Redesigning a minibinder for a cyanobacterial low-complexity protein

The starting design is a helical minibinder of 69 residues, and modelling finds no reliable way to seat it on its target, a low-complexity protein from Cyanobacteriota.

Target: MDVNQLLSRYAAGERDFNGTNLHQENLNDIDLHGANFGGADLSGANLTGADLRGCDLSRANLTDADLSGANLMGANLSEVNLIGADLINVNLEKANLCRGDLRSANLVRANLCGSNLSEAELSGADLSGANLSQANLIGSNLNEAELSGADLSGVTMNEHEVSGSKTYTGLSHKWITWAGGC

Starting design: SREAAERRAKALLEIIRAHDEGVPEVTAEVAFFAATYLKFTYAKMGEEELAEEAKGLKHKFSELWYQSQ

The two are predicted to dock like this:
Amino acid sequence: MDVNQLLSRYAAGERDFNGTNLHQENLNDIDLHGANFGGADLSGANLTGADLRGCDLSRANLTDADLSGANLMGANLSEVNLIGADLINVNLEKANLCRGDLRSANLVRANLCGSNLSEAELSGADLSGANLSQANLIGSNLNEAELSGADLSGVTMNEHEVSGSKTYTGLSHKWITWAGGC
Amino acid sequence: SREAAERRAKALLEIIRAHDEGVPEVTAEVAFFAATYLKFTYAKMGEEELAEEAKGLKHKFSELWYQSQ
């Protein structure tokens, strides 16, 4: 589906775009708030500045997508694939990211206040300056995550996981190691 | 330290080269992660031109990985 078809159907009141293919589409600054994109292919899409508040993006593929500056407040992103996505300055306040795959995502200055990141894969993610206040991080994997300047006030997590973040060592792939440690 | 970052960048470039040479253990997925971390490494070193080149590699390997699935 191309962006003109999507916008026309959305303007006509359609909200169910479950499983649609939007691979590498340019959706910058689009307003699709409240739509269902569950299981959609948005890999490599440009969603910069998009309004996606309250969207269902559960199980969507957003690998290598650019969501910088997008508004995803209250969105359902459970089981989403966000591997390597750009999420700089994204608003994910109160978003559900339970069991999301955010490996190597760029979440610099992301607003994740009150978000559910339980069981999320965050290894190698850059969370520098992110607002994680009141977030649920129980069962999440923060190995190799960059947390400099992040706000962790009121987060829920296992004490072992916080201590485990003190061992910021290389990727788990046998061919990839970090030289010289952190 | 900048020296540790330079060693990291060198190692990541070797992984990317191994993919280009057809080493079977270095899949498009592995190369994508290597390019992603190379971009982060160069950005933290203040090497903005090299970070942009790594971003291009990241997108290339993302597409190769997509095609392999």

All structures and binding effects here are computed, and only experiments could confirm them. Mutations are always in the binder, and each variant is compared with the parent sequence, the best design so far.

What does H59→N do in helix 3, where the histidine's partners cannot yet be assigned?

Prediction: The mutation is expected to weaken binding and is dropped. Neither design has a dependable placement, so contacts cannot explain the result.

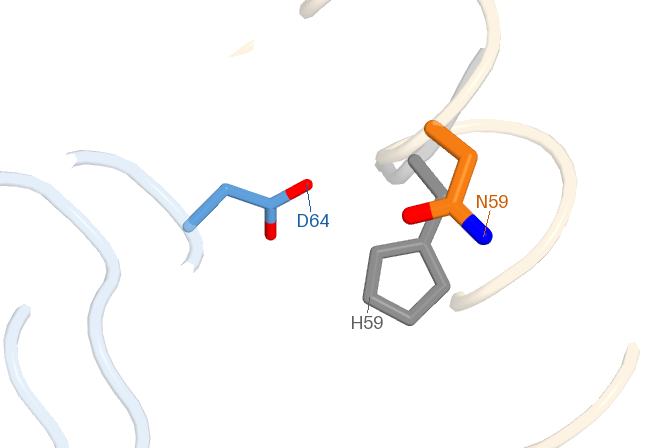
H59→N near target D64, with the old side chain gray, the new one orange and target residues blue. Throughout, dashed lines are the polar contacts of just the one model drawn; the text follows the consensus of the predictions, so the two can differ.

How does Y37→I fare, replacing a helix 2 tyrosine whose contacts are also uncertain?

Prediction: The effect is about neutral. The binder's placement remains unclear, and the parent sequence stays.

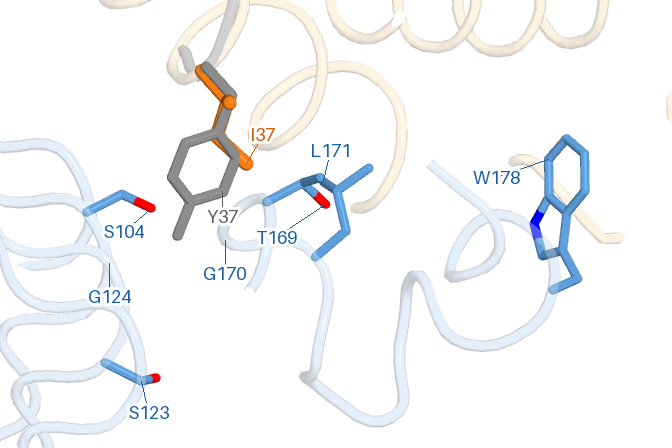
Y37→I, with target residues including S104, S123 and G124.

What follows from K10→E/L50→K, which reverses a charge in helix 1 and adds one in helix 3, at positions without known partners?

Prediction: The pair is beneficial and becomes the parent sequence. The binder now has a defined placement, although neither new residue keeps contact with the target. An indirect effect on the fold or overall charge is possible, and neither mutation can be credited alone.

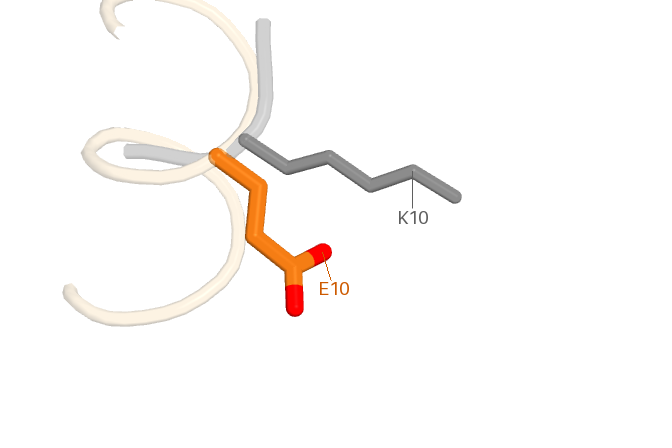
K10→E, with no target residue near enough to draw.

Does A4→Y matter, at a helix 1 alanine that makes no lasting contact with the target?

Prediction: Tyrosine is tolerated but offers no gain and is not kept. The larger side chain finds no steady partner either.

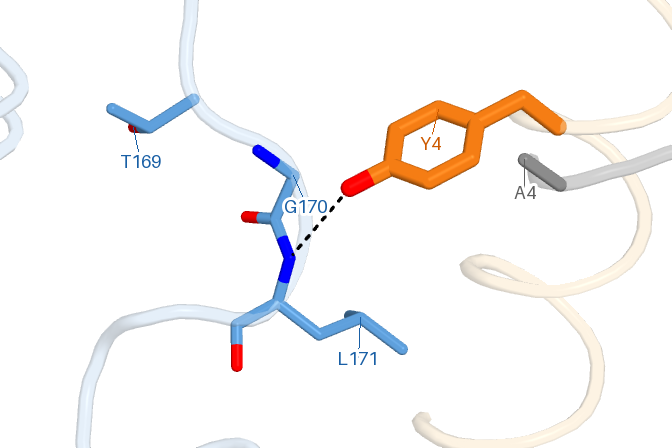
A4→Y with target T169, G170 and L171.

What happens with F33→E, where the helix 2 ring rests against target I83 and S104?

Prediction: This is severely damaging, and the binder loses its clear placement. A charged carboxylate is probably a poor substitute for a broad nonpolar surface beside isoleucine.

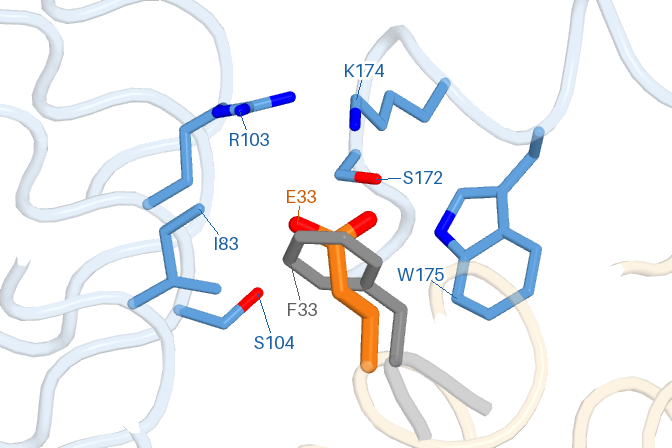
F33→E, with target residues including I83, R103 and S104.

What about F33→Q/K44→R, changing that same ring and a helix 2 lysine that grazes target D126 and E146?

Prediction: Modelled binding weakens, and the placement is again uncertain. Losing the ring could explain this too, although the effect of R44 cannot be separated.

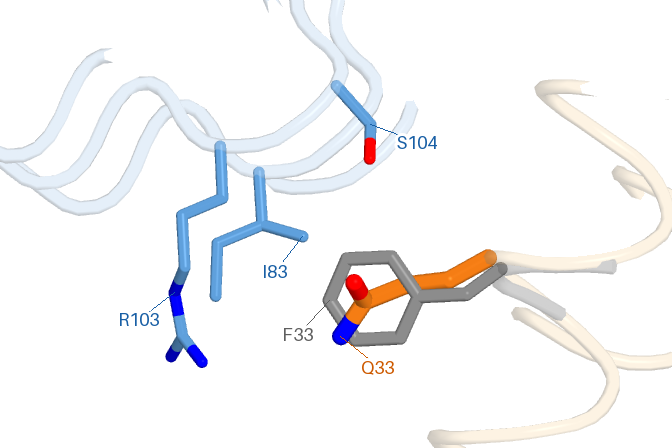
F33→Q with target I83, R103 and S104.

How does the binder respond to Y66→Q, when this helix 3 tyrosine lies against target H23 and hydrogen-bonds to D41?

Prediction: The mutation is strongly deleterious, leaving no dependable arrangement. Glutamine can form hydrogen bonds, but probably lacks the reach and flat face to serve both partners.

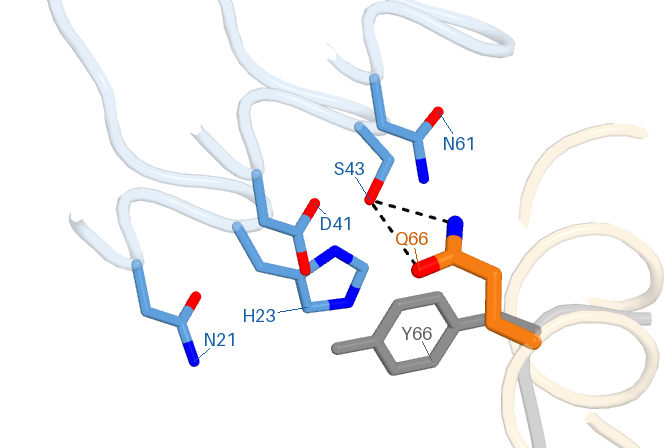
Y66→Q, with target residues including H23 and D41.

What comes of K55→W, at a helix 3 lysine that only brushes target D86?

Prediction: Binding is expected to weaken greatly, and the binder no longer settles in one place. So light a contact hardly explains this, though losing positive charge near aspartate or adding a bulky ring may contribute.

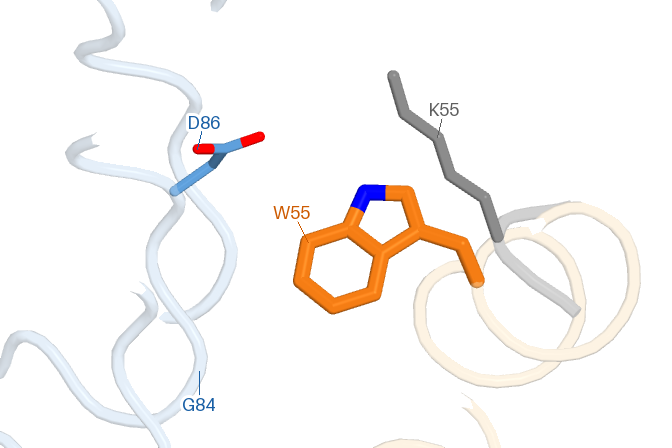
K55→W with target G84 and D86.

In helix 2, F40 covers target S104, N106 and D126. In helix 3, K58 lies along target D64, forms a salt bridge with it and hydrogen-bonds to the G84 backbone. What does F40→R/K58→R do?

Prediction: Together they are highly damaging, with no reliable placement. Arginine keeps lysine's charge, but its broader tip may not fit the same site. Either mutation could be responsible.

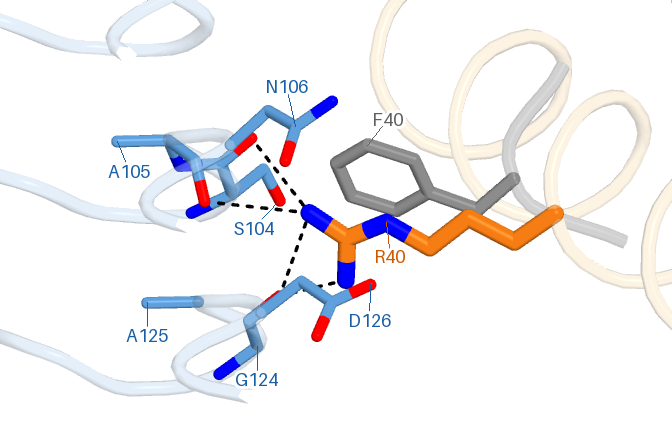
F40→R, with target residues including S104, N106 and D126.

What is the effect of F32→A, where the helix 2 ring sits against target D64 and G84?

Prediction: Computed binding is much weaker, and the binder's position becomes uncertain. A methyl group probably cannot fill the space beside the target's glycine. The parent sequence still carries only K10→E/L50→K.

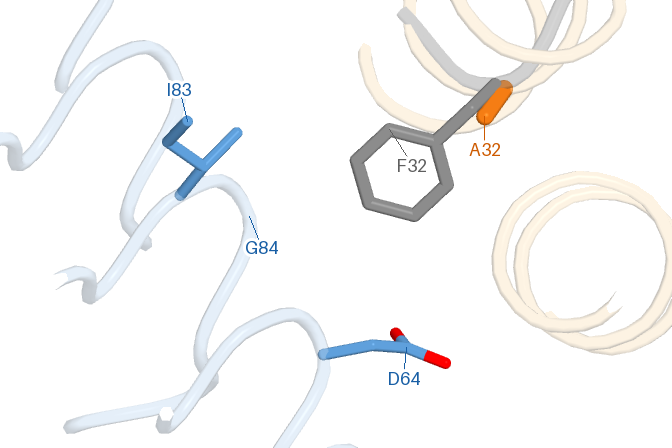
F32→A laid onto the earlier design's pose, with target D64, I83 and G84.

How does F40→Q fare, replacing the ring that covers target S104, N106 and D126?

Prediction: Glutamine is advantageous and joins the parent sequence. It makes only light contact with target S104, G124 and D126. An amide may suit this polar patch, but the contacts do not clearly explain the gain.

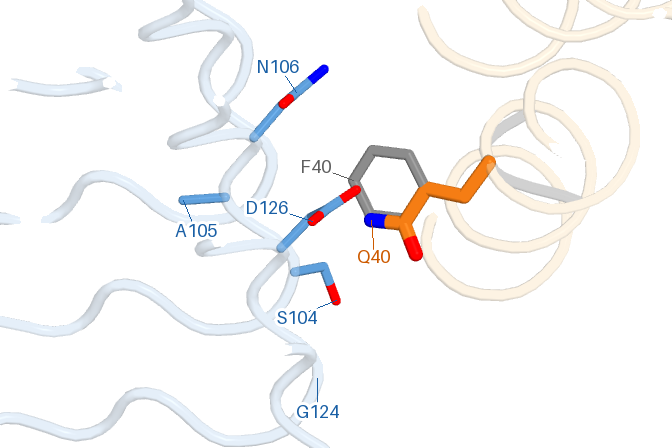
F40→Q with target S104, A105, N106, G124 and D126.

What does F33→L do, now that the ring lies against target I83, R103 and S104?

Prediction: Leucine is strongly deleterious and is discarded. It retains I83 and R103 but loses S104, while the binder shifts and its E29 gains a salt bridge to target R103. Alongside the glutamate and glutamine variants, this suggests that the ring's size and shape matter as well as its nonpolar character.

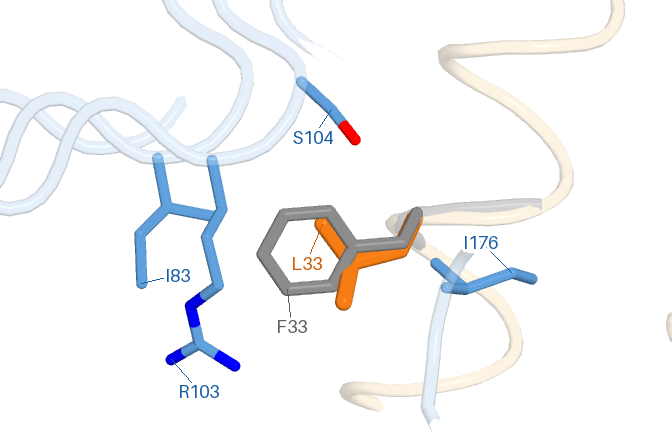
F33→L with target I83, R103, S104 and I176, the old binder laid onto the new pose.

What happens with Y37→H, where tyrosine now rests on target S104 and G124?

Prediction: Histidine is expected to strengthen binding and is carried forward. It keeps both contacts and adds a hydrogen bond to S104, although binder K58 stops packing against target G84. The smaller ring probably places a nitrogen where the serine can reach it.

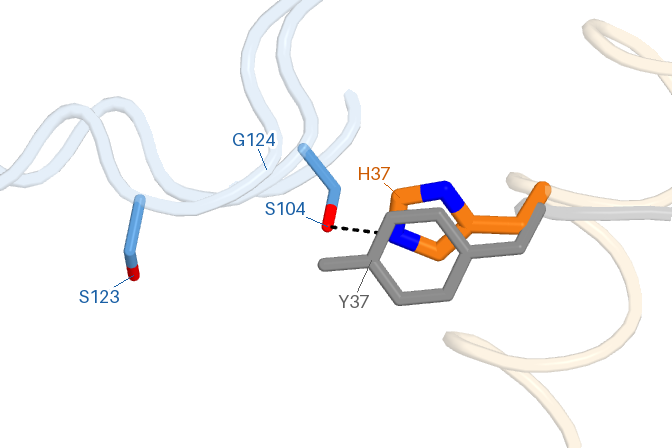
Y37→H with target S104, S123 and G124.

Does T36→V make a difference, at a helix 2 threonine that skims target G84 and S104?

Prediction: The mutation is beneficial and is kept. Valine skims the same residues, while binder F32 and W65 lose packing against target I83, and binder H37 against target S104. The contacts do not explain the gain, though a methyl in place of a hydroxyl may be easier to bury.

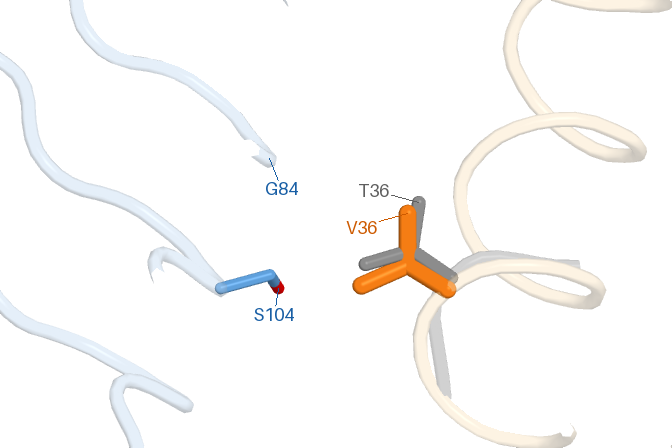
T36→V with target G84 and S104.

What follows from A4→E/Q40→F, when the alanine has no steady partner and the glutamine lightly meets target S104, A105, G124 and D126?

Prediction: This combination is advantageous and is retained. E4 makes no lasting contact, while F40 again covers target S104, N106 and D126. Binder H37 and W65 regain their packing, and binder K44 loses a salt bridge to target D126. Since glutamine was favored earlier, the preference at position 40 may depend on its new neighbors V36 and H37, or the gain may come from E4.

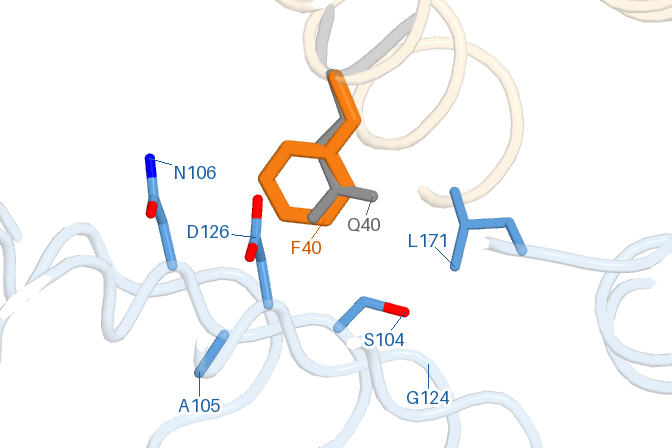
Q40→F, with target residues including S104, N106 and D126, the old binder laid onto the new pose.

The best design overall carries A4→E/K10→E/T36→V/Y37→H/L50→K. It has a confidently modelled interface and is predicted to bind far better than the start.

Final design: SREEAERRAEALLEIIRAHDEGVPEVTAEVAFFAAVHLKFTYAKMGEEEKAEEAKGLKHKFSELWYQSQ

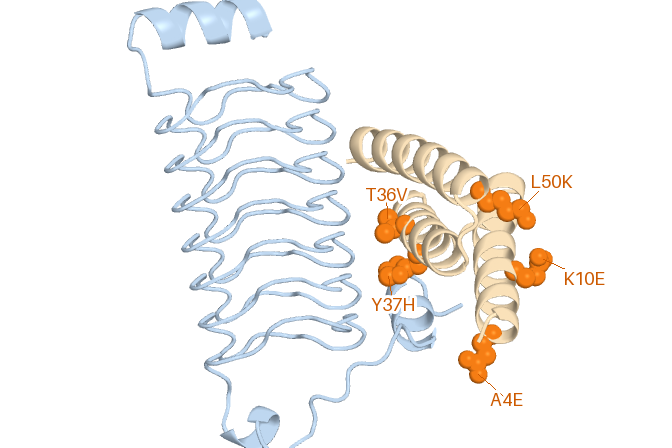
The final complex, with the target pale blue, the binder pale orange and side chains that differ from the start as orange spheres.

The predictions favor a binder that lays helices 2 and 3 across the target's loops. On helix 2, they favor phenylalanine at 32 against target D64 and G84, and at 33 against I83 and S104. Target S104 also meets the binder's small nonpolar V36 and hydrogen-bonding H37. Position 40 accepts phenylalanine or glutamine, and the positive K44 pairs with target E146.

On helix 3, Y66 supplies a ring for target H23 and a hydrogen bond to D41, while K58 forms salt bridges with target D64 and D86. In the final model, binder H59 and S62 hydrogen-bond to target D64, binder E63 does so to target H23 and Q24, and binder W65 rests on target I83, although positions 62, 63 and 65 are untested.

The predictions argue against giving up the rings at 32, 33 and 66, replacing K55 with tryptophan, or placing arginine at both 40 and 58. They also favor keeping E10 and K50 together, even though neither holds the target directly.